# Nanobody design against a Jannaschia DUF4387 domain-containing protein

Target sequence: MSELGQIVERIRSKNAGPFWITIDIFCNADGYERVVVIPTEVFAERLRASGLKRFDLPELNVVKISLPRPQIQGSARDRDMHGAALANVLTGMPVL

Starting nanobody, numbered sequentially along the chain: QVQLQESGGGLVQPGGSLRLSCAASGSSRSIGYAGWYRQAPGKQREPVAISLPEGRTLYAEPVKGRFTISRDNAQNKVYLQMNSLKPEDTAVYYCWLKLPGSTRSSWGQGTQVTVSS

The predicted pose of the binder on its target:
Amino acid sequence: MSELGQIVERIRSKNAGPFWITIDIFCNADGYERVVVIPTEVFAERLRASGLKRFDLPELNVVKISLPRPQIQGSARDRDMHGAALANVLTGMPVL
Amino acid sequence: QVQLQESGGGLVQPGGSLRLSCAASGSSRSIGYAGWYRQAPGKQREPVAISLPEGRTLYAEPVKGRFTISRDNAQNKVYLQMNSLKPEDTAVYYCWLKLPGSTRSSWGQGTQVTVSS
Repeated sequence: MSELGQIVERIRSKNAGPFWITIDIFCNADGYERVVVIPTEVFAERLRASGLKRFDLPELNVVKISLPRPQIQGSARDRDMHGAALANVLTGMPVL
Repeated sequence: QVQLQESGGGLVQPGGSLRLSCAASGSSRSIGYAGWYRQAPGKQREPVAISLPEGRTLYAEPVKGRFTISRDNAQNKVYLQMNSLKPEDTAVYYCWLKLPGSTRSSWGQGTQVTVSS
């Protein structure tokens, strides 16, 4: 069983305005076929998130996941670390 | 819209075999990506076996050598042969399809597989 981070080129999280976090999963062609078969519900369960939006960008070999920013008490650094933690949770996700 | 109908689940003793079938209807296109997922009570849904459009197959480690996914593109059917079944294989099994060029996938309603003495 491979982990997502082992089969993709990069996982990047960023703020998408004040209300959304976007996670980009950058793949090569083989990795994309293994990631695109992961259902949105499986991503949502792994991230413990609701309201996920998903975009498959086959021309770029990218799967993009957007989720509402959780309400975070604390500094802007705490929000940035939360986004990084979500990307790390996906990195360890088991993948066939 | 693609509709999926699973069959073949049931109660079986450890060491037994079952063959799951999934019939896809409502599309004139080939299946594309096809697979089986399972969910045991209190656990997250997990992949079991995936068939890629080019014929390559992927299996979860606990089922390698025991389960075989296959497909019949002419009849739009997907199968999961499950041999040497163990109590740990007890779950609801879901058929899953993703058509070529589609960003959405389709799920069956699931079929119960119970492996018990």

All structures and binding outcomes here are computed predictions, not measurements.

## 1. Y33W and R56P

With Y33W in CDR1 and R56P in CDR2, the mutant ranks worse than the starting design, which remains the template. In the template, Y33 rests against target V36 and V37, and R56 forms a salt bridge with target D30. The mutant yields no reliable bound structure, so its contacts cannot be read and the two edits cannot be judged separately.

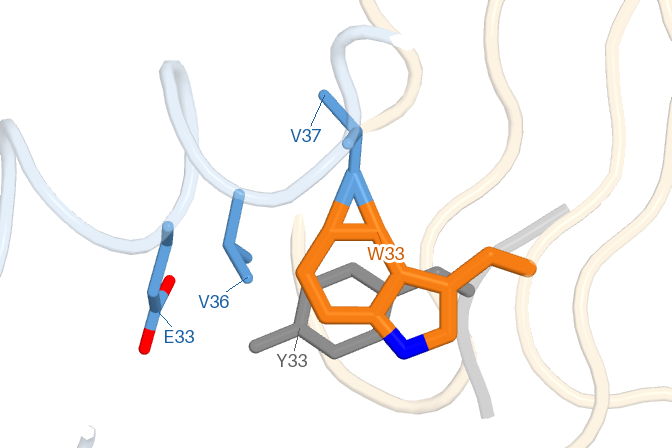
Y33W beside target E33, V36 and V37, with the old side chain in gray, the new one in orange and target residues in blue. Only one of the repeated predictions is pictured each time, with dashes for its possible hydrogen bonds; a bond that most other predictions lack is treated as absent in the text.

## 2. L52I

The CDR2 edit L52I leaves computed binding essentially unchanged, and the template stays. Leucine and isoleucine both only graze target E33 and V37, so moving the branch point of the side chain probably has little to affect.

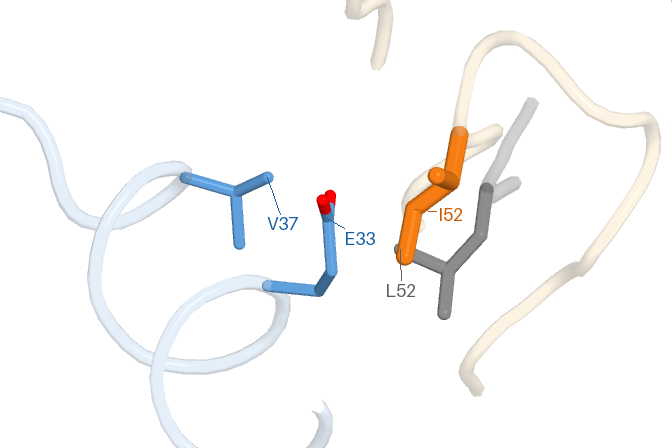
L52I near target E33 and V37.

## 3. W96F and K98L

A mutant carrying W96F and K98L, both in CDR3, ranks level with the template and is not kept. F96 retains the tryptophan's contact with target P39 but not with V37. L98 gives up the lysine's salt bridge to target D56 and only brushes V36. Hydrogen bonds appear from the binder to target T40, E41 and R46, while one to the backbone of target V37 disappears. Gains and losses may cancel.

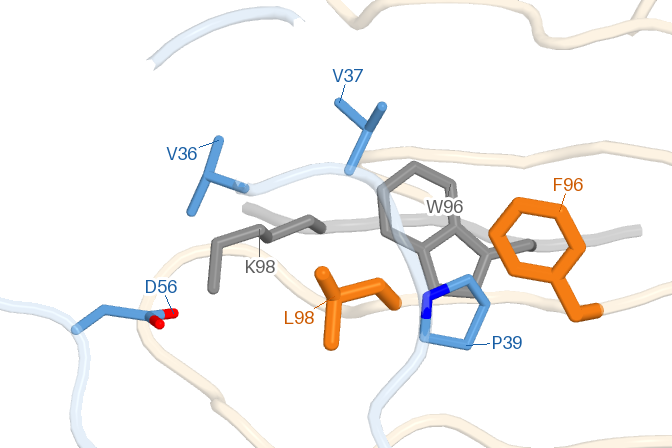
W96F and K98L with target V36, V37, P39 and D56.

## 4. Y33R and R56Y

Computed binding goes down when Y33R is paired with R56Y, and the template is unchanged. The edits replace an aromatic ring lying on target V36 and V37 with a charged group, and remove the arginine that pairs with target D30. Either could be costly, but the modelled complex is too uncertain to show what the new side chains do.

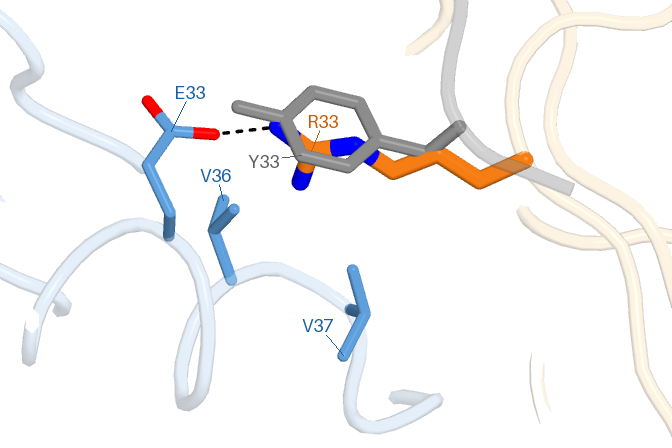
Y33R next to target E33, V36 and V37.

## 5. Y59L and W96F

Y59L in CDR2 together with W96F is predicted to strengthen binding, and this mutant becomes the template. Binder position 59 has only glancing contact with target L96 before and after. F96 covers target V37 and P39, as the tryptophan does.

Binder L52 now packs against target V37, and binder T103 contacts target R54 and makes a backbone hydrogen bond to T40. Binder Y37 loses its hydrogen bond to the backbone of target V37. The smaller ring may let CDR3 settle differently, though neither edit is tested alone.

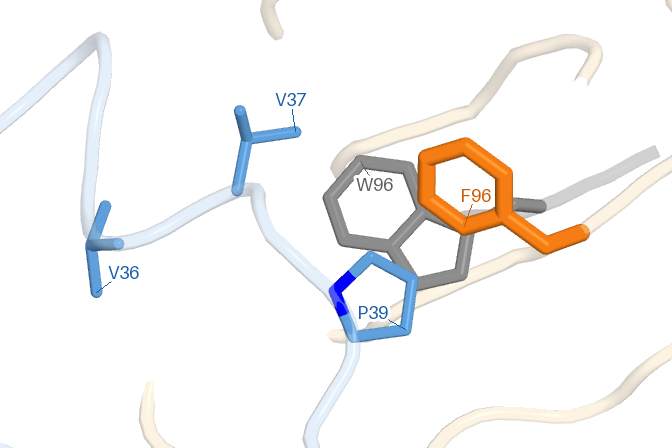
W96F with target V36, V37 and P39.

## 6. R56L

R56L ranks lower, so arginine stays. In this template, R56 forms salt bridges with both D30 and E33 of the target, whereas leucine makes no lasting contact. Binder F96 also slips off target V37. These acidic target residues appear to need a long, positively charged partner, which a short hydrocarbon cannot supply.

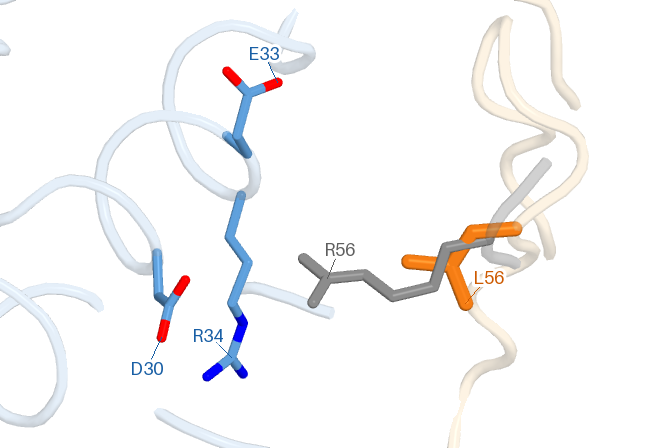
R56L facing target D30, E33 and R34.

## 7. L59K and T103V

Combining L59K with T103V in CDR3 makes no real difference to the ranking, and neither is carried forward. K59 is as marginal to target L96 as the leucine. V103 loses the threonine's contact with target R54 but keeps the hydrogen bond to T40, which uses the binder's backbone and needs no hydroxyl. Binder R56 also loses its bridge to target D30, without an evident net cost.

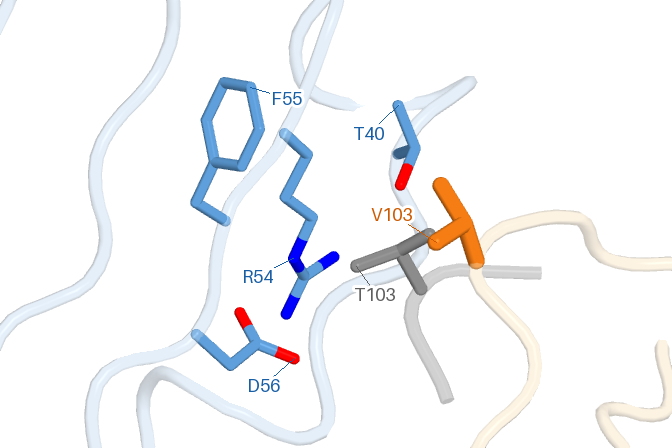
T103V with target T40, R54, F55 and D56.

## 8. R104W

Computed binding goes up with R104W in CDR3, making this mutant the new template. The arginine has no stable target contact, while tryptophan lies against target T40, E41 and A44 on a helix and target L52 in a loop. Its broad, rigid ring probably buries surface that the flexible, charged arginine leaves unused.

Elsewhere, binder Q44 gains a hydrogen bond to target R46, and binder L58 and A60 reach target V37 and M1, respectively. Binder Y33 leaves target V36, and R56 lets go of target D30 while holding on to E33.

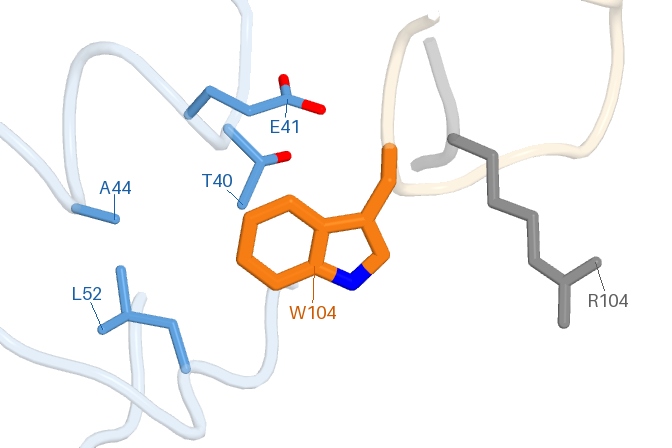
R104W with target T40, E41, A44 and L52.

## 9. E54R

Reversing a CDR2 charge with E54R has no appreciable effect on predicted binding, so the template stands. Neither side chain at binder position 54 engages the target consistently, which likely explains why its charge matters so little. Binder L58 loses contact with target V37, but the ranking holds.

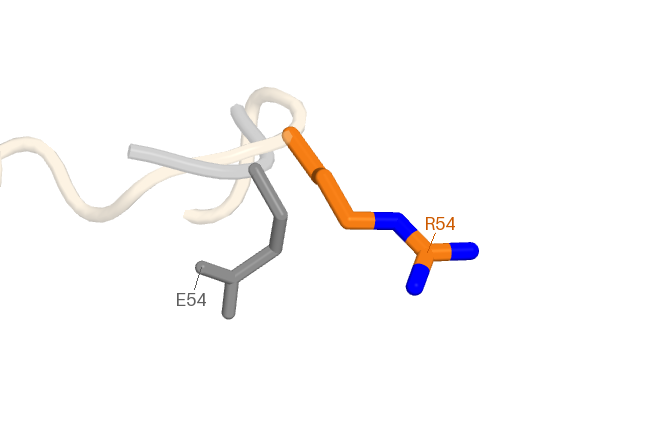
E54R, with no target residue close enough to be drawn.

## 10. L52I and F96W

L52I plus F96W ranks far worse and is dropped. Binder residue 52 shifts from target V37 to E33, and W96 touches target V37 as well as P39. Binder R56 trades target E33 for D30, while binder Q44 and P47 lose target R46 and P94.

The bulkier ring may displace the nanobody from its broader fit. L52I was neutral in mutant 2, which points toward the tryptophan, but that comparison used a different template.

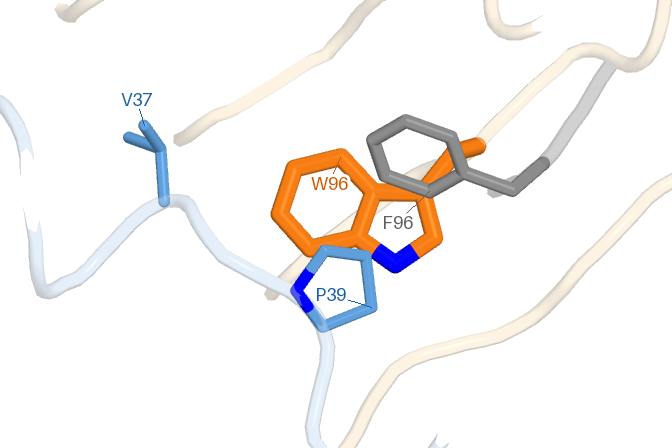
F96W beside target V37 and P39.

## 11. S105A

S105A in CDR3 ranks about the same as the template, which is retained. Serine and alanine make the same hydrogen bond to target E41 through the binder's backbone, so the serine hydroxyl seems dispensable.

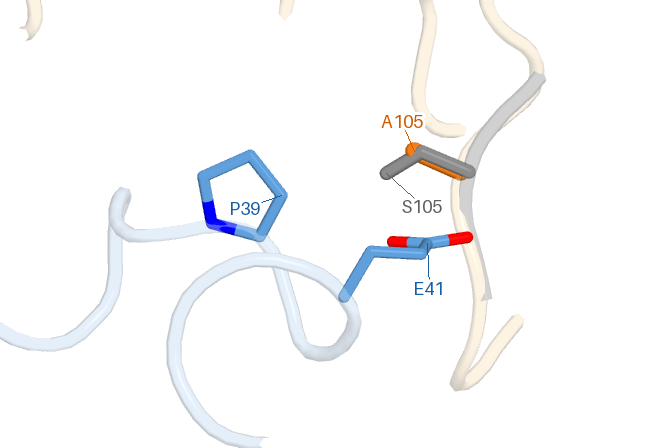
S105A near target P39 and E41.

## 12. I50T and W104I

Together, I50T in CDR2 and W104I are predicted to weaken binding, and the template keeps both original residues. The smaller, more polar T50 holds target V37 but loses target L96. I104 keeps none of the tryptophan's contacts with target T40, E41, A44 and L52, suggesting that hydrophobicity without reach is not enough there. Binder R56 again switches from target E33 to D30. Both edits remove packing, so the cost cannot be assigned to one.

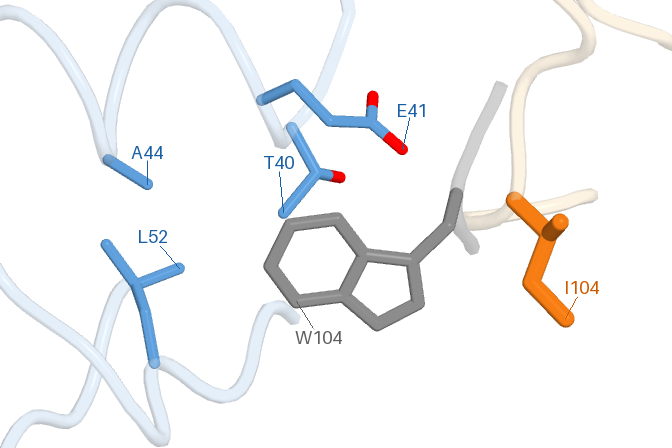
W104I with target T40, E41, A44 and L52.

## 13. R56Y and S105N

Computed binding falls sharply for the mutant with R56Y and S105N, and it is set aside. Y56 has no persistent contact in place of the salt bridge to target E33. N105 touches target P39 and hydrogen-bonds to target E41 and the T40 backbone, but binder Q44, P47 and L58 lose target R46, P94 and V37, respectively. Given mutant 6, the missing arginine is a plausible cause, although the asparagine may contribute.

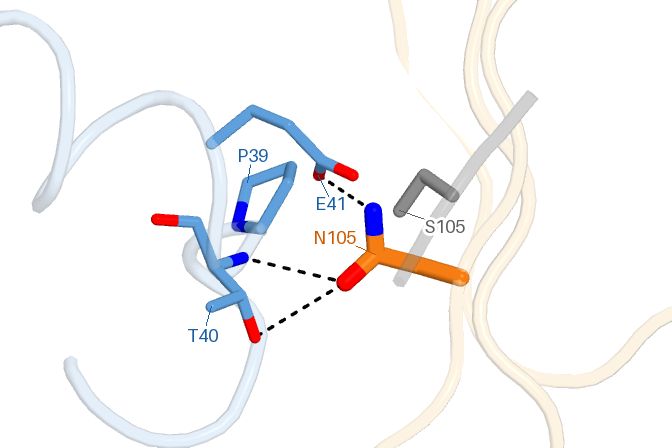
S105N with target P39, T40 and E41.

## 14. F96Q

F96Q ranks much lower, and phenylalanine stays in the template. Glutamine still touches target P39, but a polar amide is probably a poor substitute for an aromatic face against a proline ring. The surroundings also shift: binder W104 gains target V37 and I38, while binder T103 loses its backbone hydrogen bond to target T40 and binder A60 leaves target M1.

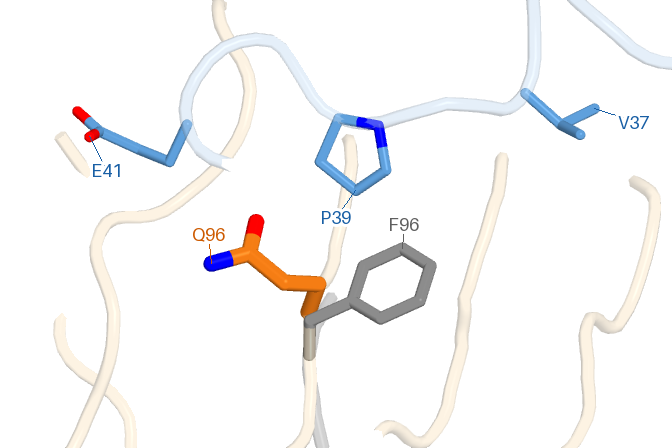
F96Q with target V37, P39 and E41.

## 15. L58R

The CDR2 edit L58R is predicted to weaken binding and is not adopted. Leucine packs against target V37 and L96. Arginine keeps target L96 and hydrogen-bonds to its backbone, but exchanges V37 for target R34, a residue of like charge. Binder W104 also loses target A44. The new hydrogen bond apparently does not make up for a poorer fit on this hydrophobic patch.

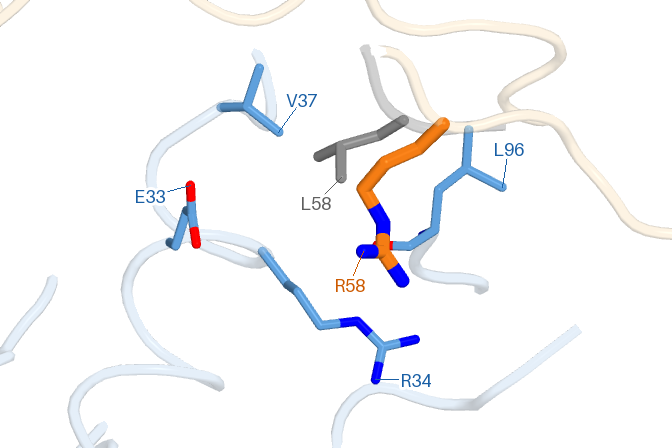
L58R among target E33, R34, V37 and L96.

## 16. Y33L

With Y33L the mutant ranks higher and takes over as the template. Leucine packs against target V37 just as tyrosine does. Framework residue E46 of the binder gains contact with target M1, and binder L52 loses target V37. A compact aliphatic side chain may sit more comfortably on the valine, but the contacts alone do not explain the gain.

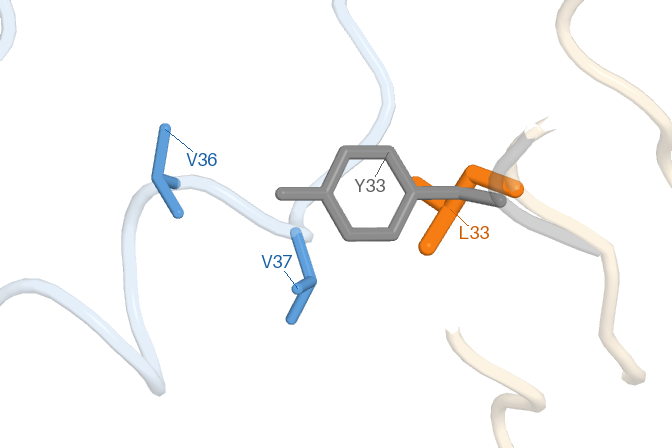
Y33L beside target V36 and V37.

## 17. L33R

L33R sends computed binding far down, so leucine is retained. The arginine looks productive locally, keeping target V37, adding V36 and forming a salt bridge with target E33. However, binder Q44 loses its hydrogen bond to target R46, and binder E46 comes away from target M1 and P94. A long, charged side chain beside the valines may shift the nanobody at the expense of its framework contacts.

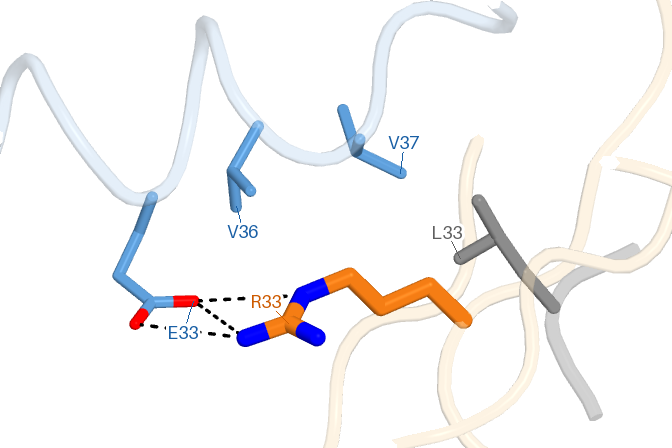
L33R with target E33, V36 and V37.

## 18. L58Y

The L58Y mutant ranks far below the template and is discarded. Where leucine packs against target V37 and L96, tyrosine only skims target E33 and L96. Binder E46, A60 and P62 all lose target M1, although binder P47 picks it up. Like arginine in mutant 15, tyrosine seems too long or too polar for the space that leucine fills.

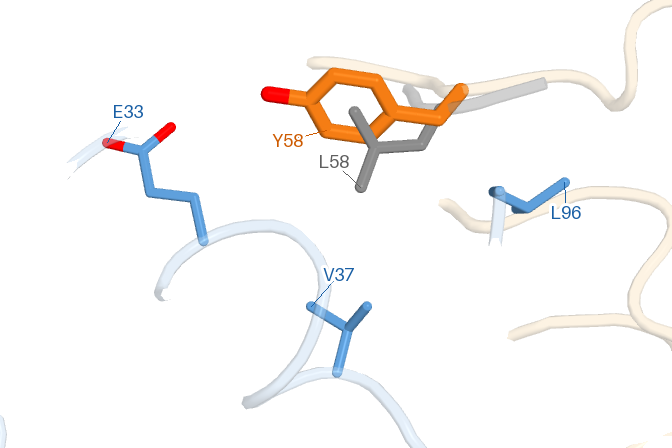
L58Y near target E33, V37 and L96.

## 19. R56F

R56F is predicted to weaken binding greatly, leaving the template as it is. The salt bridge to target E33 disappears, phenylalanine finds no stable contact, and binder P62 loses target M1. As with leucine and tyrosine at this position, an uncharged side chain appears unable to replace the ion pair.

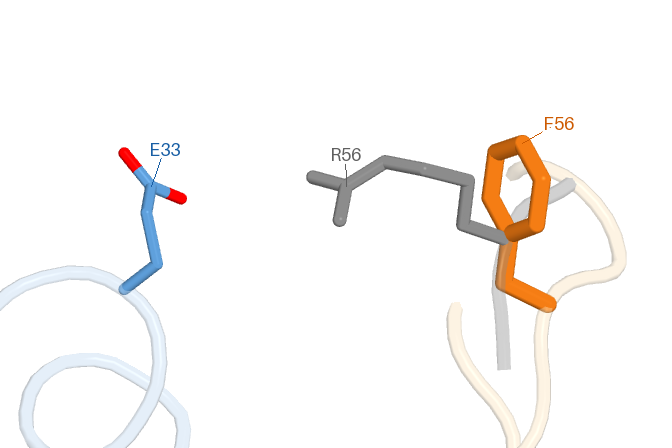
R56F facing target E33.

## The final design

The best design is mutant 16, which carries Y33L, Y59L, W96F and R104W. It ranks far better than the starting nanobody, and its interface is modelled with confidence.

Final sequence: QVQLQESGGGLVQPGGSLRLSCAASGSSRSIGLAGWYRQAPGKQREPVAISLPEGRTLLAEPVKGRFTISRDNAQNKVYLQMNSLKPEDTAVYYCFLKLPGSTWSSWGQGTQVTVSS

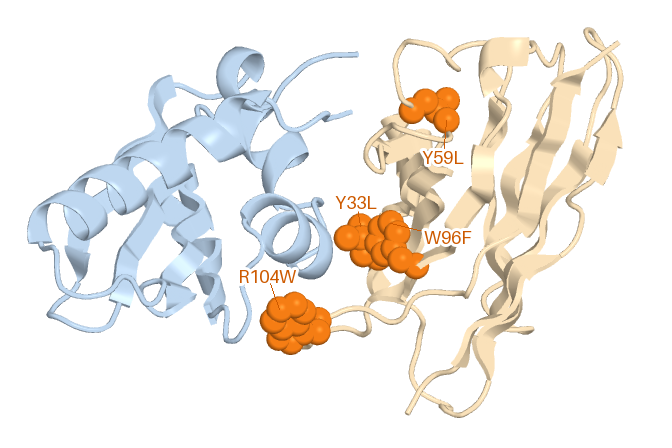
The final complex, with the target in pale blue, the binder in pale orange and the side chains that differ from the start as orange spheres.

## What this target wants from a binder

The predictions favor well-fitted hydrophobic cover over target V37, P39 and L96. Binder L33, I50 and L58 surround target V37, with the last two also reaching target L96, and compact aliphatic side chains suit these positions. Target P39 meets the aromatic binder residues Y37, F96 and W107. At binder position 96, phenylalanine is favored over glutamine and, less certainly, over tryptophan.

The predictions also favor a large aromatic at binder position 104, spanning target T40, E41, A44 and L52, and arginine at binder position 56, paired with target E33. Binder residues 103 and 105 hydrogen-bond to target T40 and E41 through their backbones and appear to tolerate valine and alanine, respectively. Binder positions 54 and 59 offer little direct contact. The framework extends the interface, with binder Q44 on target R46 and binder E46, P47, A60 and P62 over target M1 and P94 to L96.

In these models, the edits to avoid are those that remove the charge at binder position 56, put arginine at 33 or 58, put tyrosine at 58, or make 96 polar. A new salt bridge or hydrogen bond is not enough in itself, since several lower-ranking mutants gain one while losing contacts elsewhere.